# Reading mutations at an antibody interface with an AMP-binding enzyme

The target is an AMP-binding enzyme from Gammaproteobacteria.

Target sequence, possibly a single domain: KIRGFRIELGEIEEQLATCKGVSDAVVIAREEESGDKRLVAYVTPQSGVTLTPSQLREQLSVRLMESMLPSAFVILDAFPLSANGKLDRKAL

Starting antibody Fv: VH: EVQLVESGGNLVQPGGSLRLSCEVSGFNISNYRMSWVRQAPGQGLEWLSIIKISDSTYYAESVKDRFTISRPDSKNTLYLQMNSLRAEDTGTYFCARVASGGVSSADVWGQGTTVTVSS VL: DIQMTQSPSSLSASVGDRVTITCQASQDISDLLNWYQQKPGKAPKLLIYGADTLHTGVSSKFSGSGSGTHFTLTISSLQPEDIATYYCQQGYGLPKSFGGGTKVEIK

Predicted starting complex, target first:
Amino acid sequence: KIRGFRIELGEIEEQLATCKGVSDAVVIAREEESGDKRLVAYVTPQSGVTLTPSQLREQLSVRLMESMLPSAFVILDAFPLSANGKLDRKAL
Amino acid sequence: EVQLVESGGNLVQPGGSLRLSCEVSGFNISNYRMSWVRQAPGQGLEWLSIIKISDSTYYAESVKDRFTISRPDSKNTLYLQMNSLRAEDTGTYFCARVASGGVSSADVWGQGTTVTVSS
Amino acid sequence: DIQMTQSPSSLSASVGDRVTITCQASQDISDLLNWYQQKPGKAPKLLIYGADTLHTGVSSKFSGSGSGTHFTLTISSLQPEDIATYYCQQGYGLPKSFGGGTKVEIK
């Protein structure tokens, strides 16, 4: 759980997927040395689209409570895949 | 041509298990979100589960902890593992492809496979 | 969960009639609403996505409108091949709930 709330990462990912220009999204909860957890969103754009973190945060802020907003947004051309074709979470 | 073909539906006793398959052709299953939807006899559609490109999954409360959606590497096939089956799980099970982008509509459907849970 | 309420649950109309089906969401879902047609014994088929956008290959006799919580599907001239059950589905949240369906028949 993050910031004292139970947060479903898949729901945040789905809301990101509804953002204009987004193809898909992965949200990871990372634990910092302080013991606090932060949400990092990894997002791929639709073909021919340029996305920025500020555009994504703006769109999400209309739909999500502040406690559910990712702390950071990372825009990738494609998600890294393992040899088996699955998402390589370690490479993120 | 894009096609989804479900299989594995059968008669099973309450408490039993069953694995449904959805064989995909015409596209790479890893590039799309995929979903399962069921329909009890004479009833409406019930959304069950989704697996995302990230392999993150979500389940409707009615099947959470009993059903598992998956798509193992190199088979281009979606699965639904169903455990602890109940009479109310009886119905036709459809797999569906979820359209890319922000609409989340199911743009391709299989023909369905029928599961009957009965003593 | 977001509840989707369709009305009517069934209707009968004459060939050539304009038919309107409504769908209401328990919360604002913007324009993230999809419509499906399911003919007897068949899988569902996507008709409309994003409330008002016709899916590729679907007849223009179908149209959709609405935003927020109230949505409609219109069949401009009902024909025998349109006998089916029609479902709305919200694309806003998880689970992606469907409405209860509207069965359309011809008198």

All structures and binding effects here are computed estimates, untested by experiment.

## Around target Glu14 and Val26

Does binding get better or worse with H:Arg33Tyr? (H: and L: mark the antibody's heavy and light chains, target residues have no prefix, and each chain is numbered sequentially.) Worse, the prediction says. In CDR-H1, H:Arg33 forms a salt bridge with Glu14. Tyrosine cannot supply that positive charge, which may be why the variant has no reliable placement. The starting design remains the parent, the best so far, on which each trial builds.

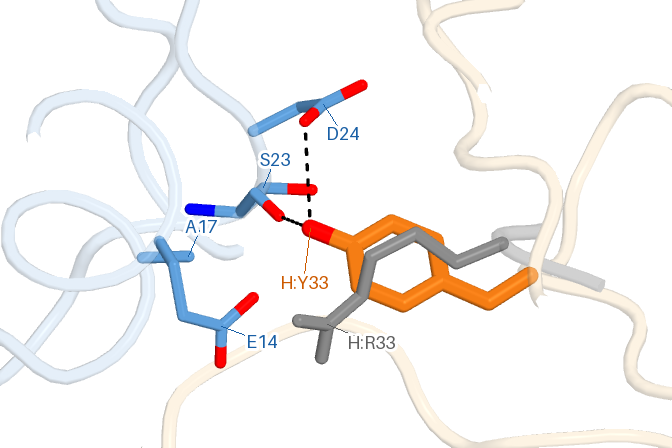
H:Arg33Tyr near Glu14 and Asp24, with the old side chain gray, the new one orange and target residues blue. Here and below, any dashes link polar atoms that lie close in one sampled model; the text counts only contacts that most of the models share.

Is H:Gly102Glu/L:Leu94Gly expected to keep, gain or lose binding? To lose it. H:Gly102 in CDR-H3 grazes Ala17, Thr18 and Gln46, while L:Leu94 in CDR-L3 rests against Glu11 and Glu14. The variant's position is uncertain. Adding an acid near an acidic helix could hurt, as could removing the leucine's packing.

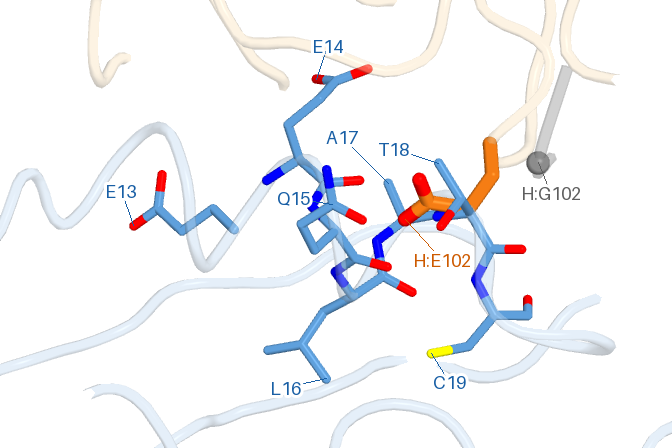
H:Gly102Glu near Ala17 and Thr18, with the variant overlaid on the parent's pose.

Does H:Ser54Lys make the antibody stick better? No, predicted binding weakens. H:Ser54 in CDR-H2 sits against Val26, and the variant finds no convincing fit. A long, charged side chain may be awkward beside that hydrophobic residue.

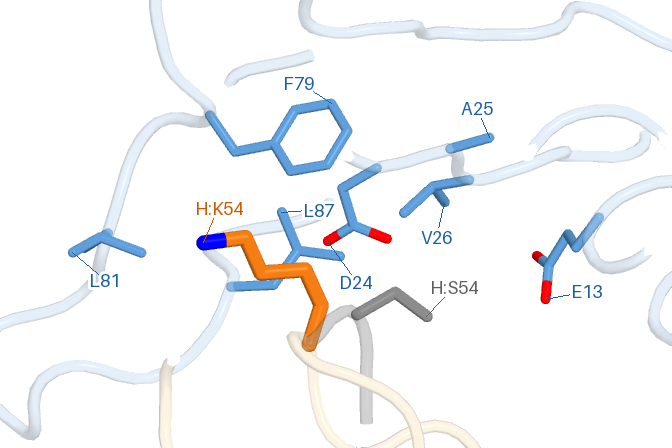
H:Ser54Lys with Glu13, Val26 and Phe79.

What happens to binding with H:Ser54Ala/L:Leu32Val? It is predicted to deteriorate. Alanine removes the hydroxyl beside Val26, and valine shortens the CDR-L1 leucine that meets Thr18. Either loss might matter, but the variant cannot be placed well enough to tell.

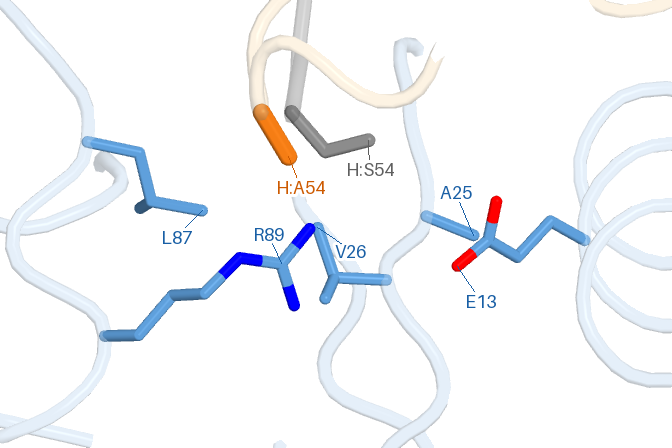
H:Ser54Ala with Glu13, Val26 and Arg89.

Is binding better or worse with H:Ser54Lys/L:Leu94Phe? Worse, as modeled. The parent's serine touches Val26 and its leucine touches Glu11 and Glu14, while the larger replacements yield no dependable arrangement. The lysine is already unfavorable alone, so this trial says little about phenylalanine.

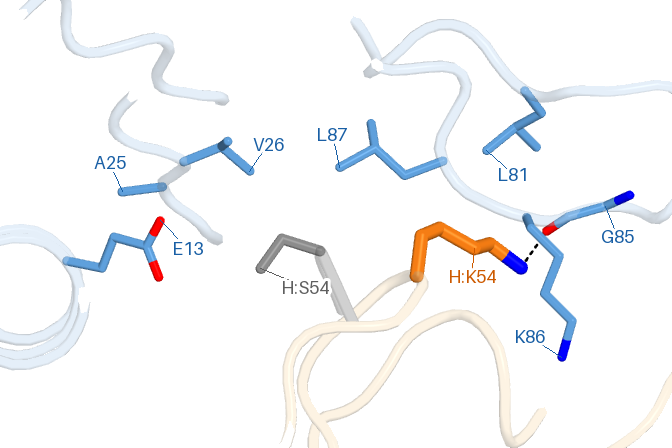
H:Ser54Lys with Val26, Leu81 and Leu87.

Should L:Leu94Val/L:Lys96Gly keep, gain or lose binding? A loss is expected. These CDR-L3 mutations trim the side chain against Glu11 and Glu14 and remove a lysine that both leans on Glu14 and pairs with its charge. No clear binding mode emerges, plausibly because Glu14 needs those partners.

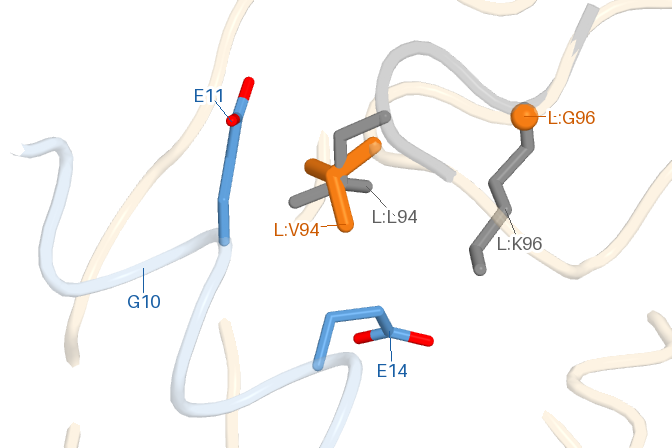
L:Leu94Val/L:Lys96Gly near Glu11 and Glu14, overlaid on the parent's pose.

## Along the target helix and its neighboring loops

Does L:Tyr92Asn improve the antibody's hold? No, computed binding worsens. L:Tyr92 in CDR-L3 hydrogen-bonds to Gln15 through its backbone, and the variant's contacts are unresolved. Asparagine has the same backbone, so that bond alone does not explain the result.

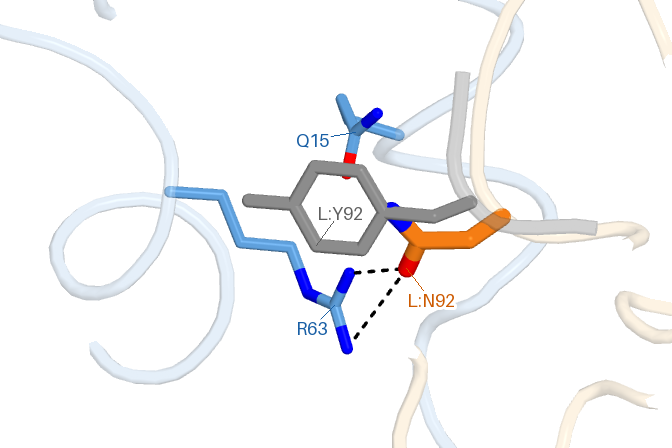
L:Tyr92Asn with Gln15 and Arg63.

What does H:Tyr58Asp/L:Leu32Met do to binding? It lowers it, in the prediction. H:Tyr58 in CDR-H2 only brushes Glu11, and L:Leu32 lies against Thr18. Aspartate might repel Glu11, and flexible methionine might pack less firmly, though no trustworthy pose supports either idea. The starting design is still the parent.

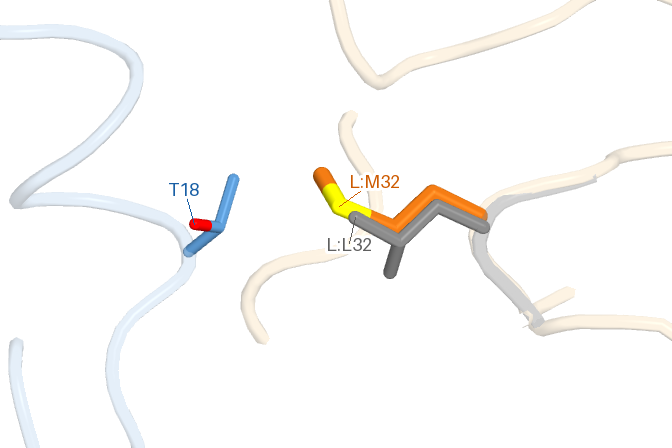
L:Leu32Met beside Thr18, overlaid on the parent's pose.

Does binding get worse or better with H:Asn31Gln/L:Ser30Arg? Far better, by prediction, and this becomes the parent. Neither original residue has a steady target contact. Now H:Gln31 in CDR-H1 hydrogen-bonds to the Gly85 backbone, while L:Arg30 in CDR-L1 bonds to the Thr18 backbone and lies along Lys20. Elsewhere, H:Lys52 gains packing with Glu13 and H:Ile53 with Val26 and Phe79, while L:Tyr92 loses its Gln15 bond. Longer side chains may anchor both edges of the site, but neither mutation can be credited separately.

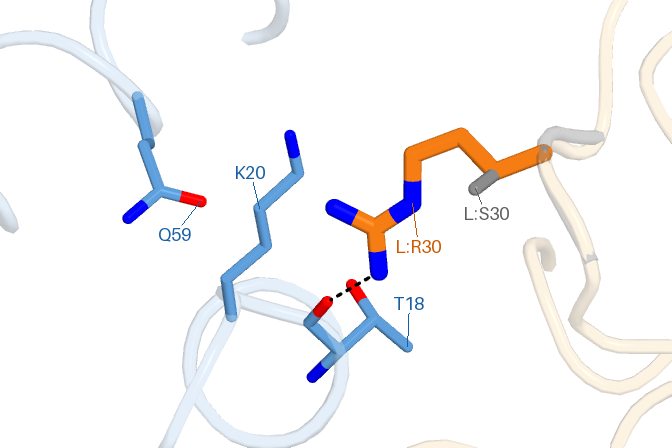
L:Ser30Arg near Thr18 and Lys20, with the old binder overlaid on the new pose.

Does H:Val98Pro help the antibody stick? Yes, predicted binding improves, and proline is carried forward. Neither residue at this CDR-H3 position steadily touches the target, and H:Lys52 loses its packing with Gly10, so contacts do not explain the gain. Proline may restrict the loop to a useful shape.

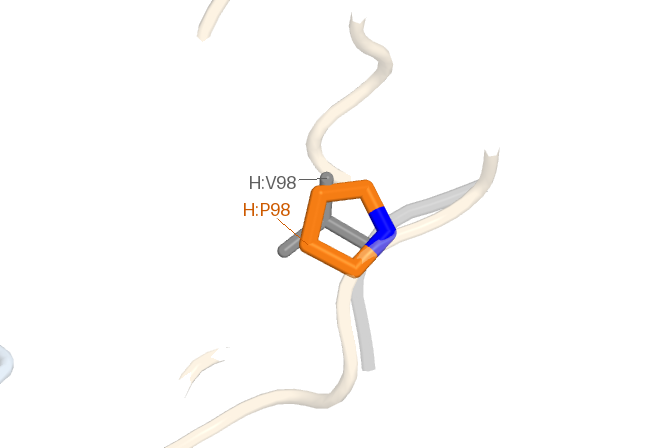
H:Val98Pro, with no target residue close enough to draw.

What happens when the antibody carries H:Tyr58Leu? Modeled binding improves, and the mutation joins the parent. Where tyrosine skims Glu11, leucine settles against Gly10 and Glu11. Glycine leaves the helix backbone exposed, and a branched aliphatic side chain may fit that shallow surface better than a ring.

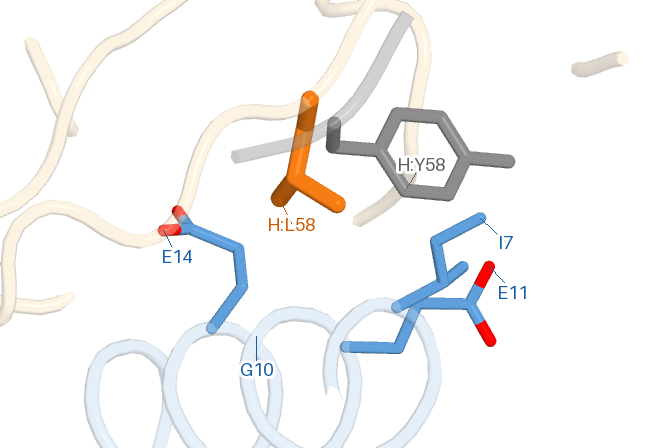
H:Tyr58Leu with Ile7, Gly10 and Glu11.

Would L:Arg30Ile/L:Tyr92Leu keep, gain or lose binding? It is predicted to lose binding and is set aside. Isoleucine gives up the Thr18 bond and Lys20 packing, only grazing Val62 and Arg63. Leucine retains the tyrosine's packing with Arg63, but its backbone bond moves from Arg63 to Gln15. Despite new heavy-chain contacts, CDR-H3 loses backbone bonds to Ser23 and Ala17, and L:Leu32 slips from Thr18. The cost may lie in this wider rearrangement.

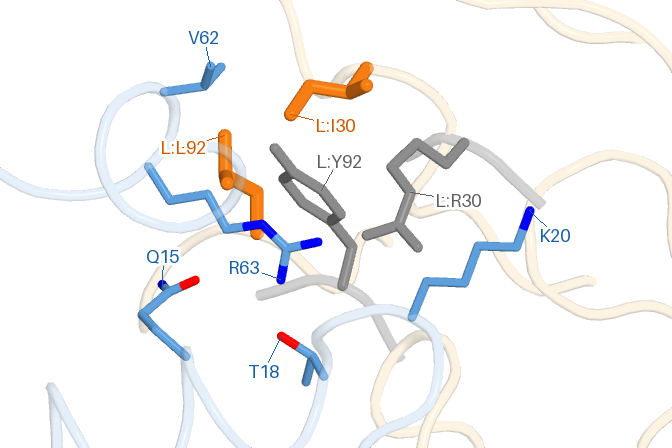
L:Arg30Ile/L:Tyr92Leu with Gln15, Thr18, Lys20 and Arg63.

## The CDR-H2 surface

Is binding better or worse with H:Ile53Phe? Neither, the prediction suggests, so isoleucine stays. It contacts Asp24, Val26 and Phe79, whereas phenylalanine reaches Phe79, Leu81 and Leu87, and H:Ser56 gains a hydrogen bond to Glu13. The ring seems to trade one part of a hydrophobic patch for another.

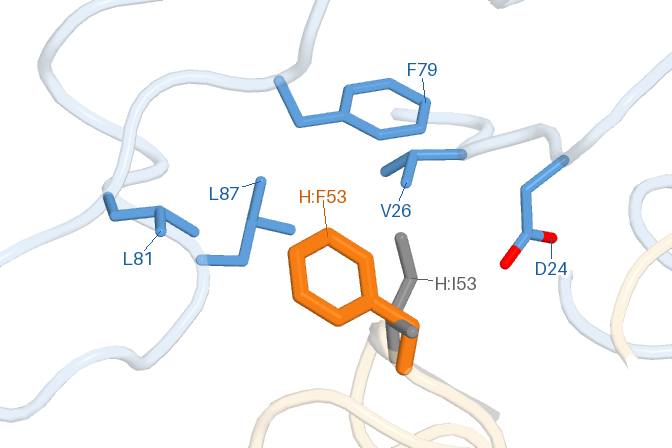
H:Ile53Phe with Val26, Phe79, Leu81 and Leu87.

Does H:Leu58Gly make the antibody stick better? No, predicted binding is far worse, and leucine stays. Glycine has no side chain to cover Gly10 and Glu11 and makes no lasting contact. H:Lys52 also loses its Glu13 packing and L:Tyr92 its Arg63 bond. New polar links from H:Arg33 to Asp24 and H:Lys52 to Gly10 apparently cannot compensate.

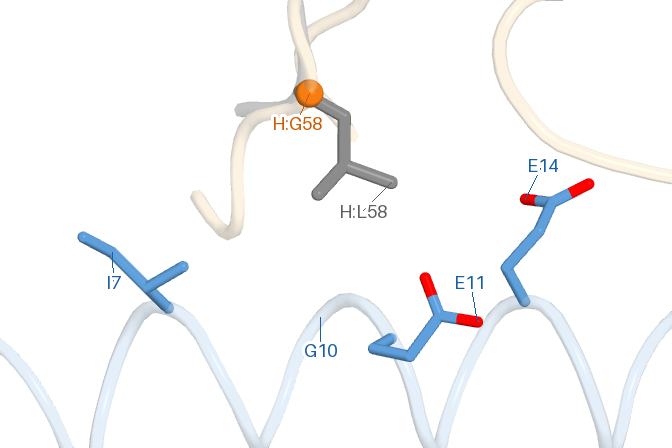
H:Leu58Gly with Ile7, Gly10 and Glu11.

## The rim around Glu14

What becomes of binding with H:Ser30Asn/L:Leu32Asn? It is expected to decline, so the parent stands. Both serine and asparagine at H:30 in CDR-H1 rest against Lys86, but L:Asn32 hardly reaches Thr18. Losing the leucine's nonpolar contact is a plausible cause, despite a new backbone bond between H:Gly102 and Val22, though neither mutation is tested alone.

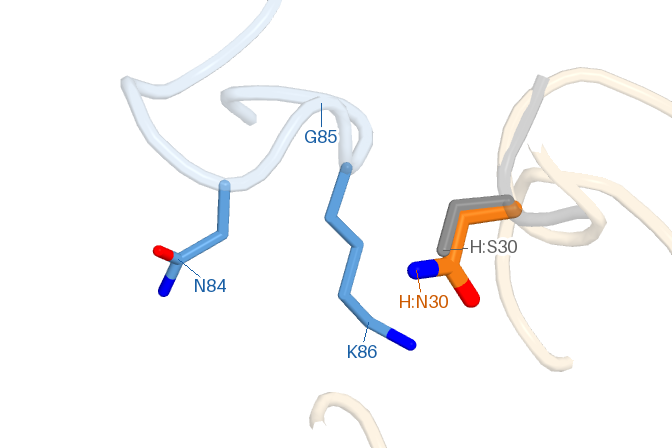
H:Ser30Asn with Asn84, Gly85 and Lys86.

Is H:Gly101Asp/L:Gly91Thr expected to keep, gain or lose binding? To gain it, and both mutations enter the parent. In CDR-H3, H:101 exchanges a backbone bond with Ser23 for one with Gln46. In CDR-L3, L:91 just brushes Thr18 before and after. H:Lys52 gains packing with Glu14 as L:Leu94 loses it, and H:Gly102 loses its Ala17 bond. These exchanges offer no clear explanation, though replacing glycines may steady the loops.

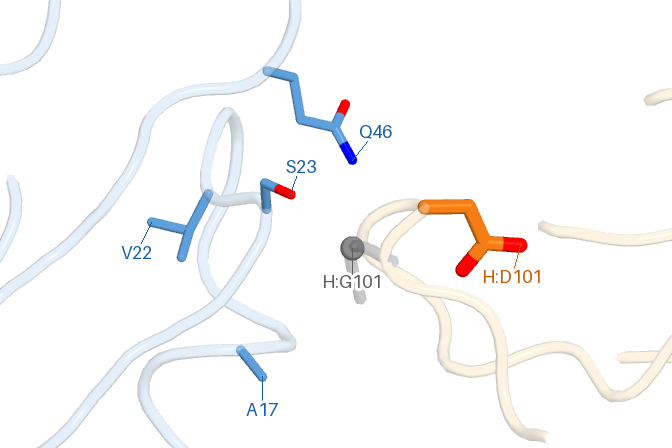
H:Gly101Asp with Ala17, Ser23 and Gln46.

What happens to binding when the antibody carries L:Arg30Lys? It stays about level, as computed, and arginine is retained. Lysine merely skims Val62, giving up the Thr18 bond and Lys20 packing, while H:Asn28 and H:Ser30 lose contact with Asn84 and Lys86. It also avoids arginine's closeness to the positive Arg63, which may offset those losses. The arginine's contacts thus appear dispensable.

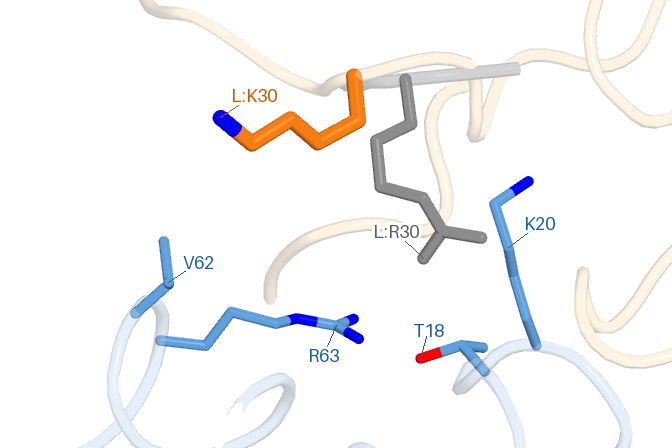
L:Arg30Lys with Thr18, Lys20, Val62 and Arg63.

Should H:Leu58Phe/L:Leu94Trp keep, gain or lose binding? A large loss is predicted, and the pair is dropped. Phenylalanine still meets Gly10 and Glu11 but misses Ile7, which leucine reaches in this parent. Tryptophan shifts the L:94 contact from Glu11 to Glu14, where H:Lys52 loses its packing, and H:Gln31 trades its Gly85 bond for contact with Leu81. Bulky rings may crowd the helix, though their separate effects are unknown.

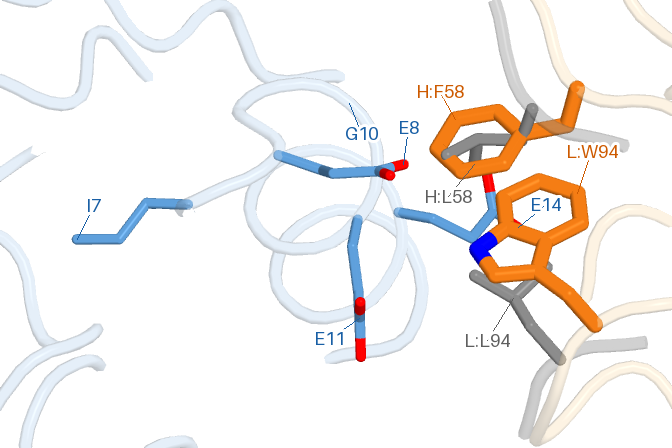
H:Leu58Phe/L:Leu94Trp with Ile7, Gly10, Glu11 and Glu14.

## The whole interface

The best design carries H:Asn31Gln/H:Tyr58Leu/H:Val98Pro/H:Gly101Asp/L:Ser30Arg/L:Gly91Thr. Its interface is modeled with confidence, and it is predicted to bind far better than the start.

Its sequence: VH: EVQLVESGGNLVQPGGSLRLSCEVSGFNISQYRMSWVRQAPGQGLEWLSIIKISDSTLYAESVKDRFTISRPDSKNTLYLQMNSLRAEDTGTYFCARPASDGVSSADVWGQGTTVTVSS VL: DIQMTQSPSSLSASVGDRVTITCQASQDIRDLLNWYQQKPGKAPKLLIYGADTLHTGVSSKFSGSGSGTHFTLTISSLQPEDIATYYCQQTYGLPKSFGGGTKVEIK

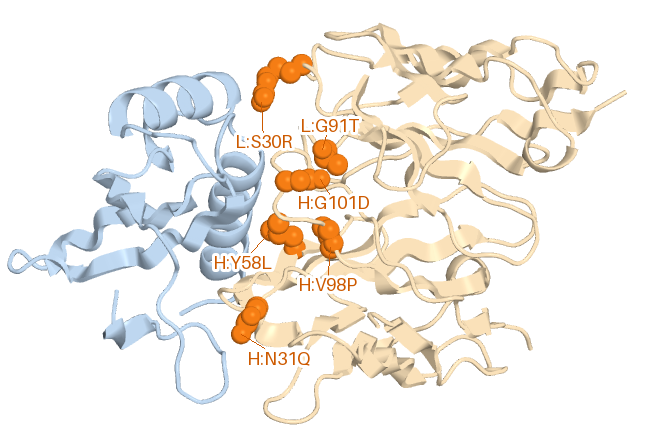
The whole complex, with the target pale blue, the antibody pale orange and side chains that differ from the start as orange spheres.

What does this target want from a binder? The predictions favor positive and polar partners around Glu14: salt bridges from H:Arg33, H:Lys52 and L:Lys96, and a hydrogen bond from H:Ser104. Along the same helix they favor medium-sized aliphatic side chains, most clearly H:Leu58 against Ile7, Gly10 and Glu11. L:Leu94 on Glu11 and L:Leu32 on Thr18 fit that pattern, though they are only changed in pairs.

Near Val26 and Phe79, the models accept isoleucine or phenylalanine at H:53 and prefer a small serine at H:54, which also bonds to Glu13. At the edges they favor the pairing of H:Gln31, reaching the Gly85 backbone, with a long basic residue at L:30. H:Pro98 and the H:Asp101/L:Thr91 pair are also favored, perhaps for loop shape.

The predictions argue against removing Glu14's charged partners and against putting lysine at H:54, glycine at H:58 or asparagine at L:92. With less certainty, since the evidence comes from paired mutations, they also disfavor replacing the helix-facing leucines with polar residues or bulky rings.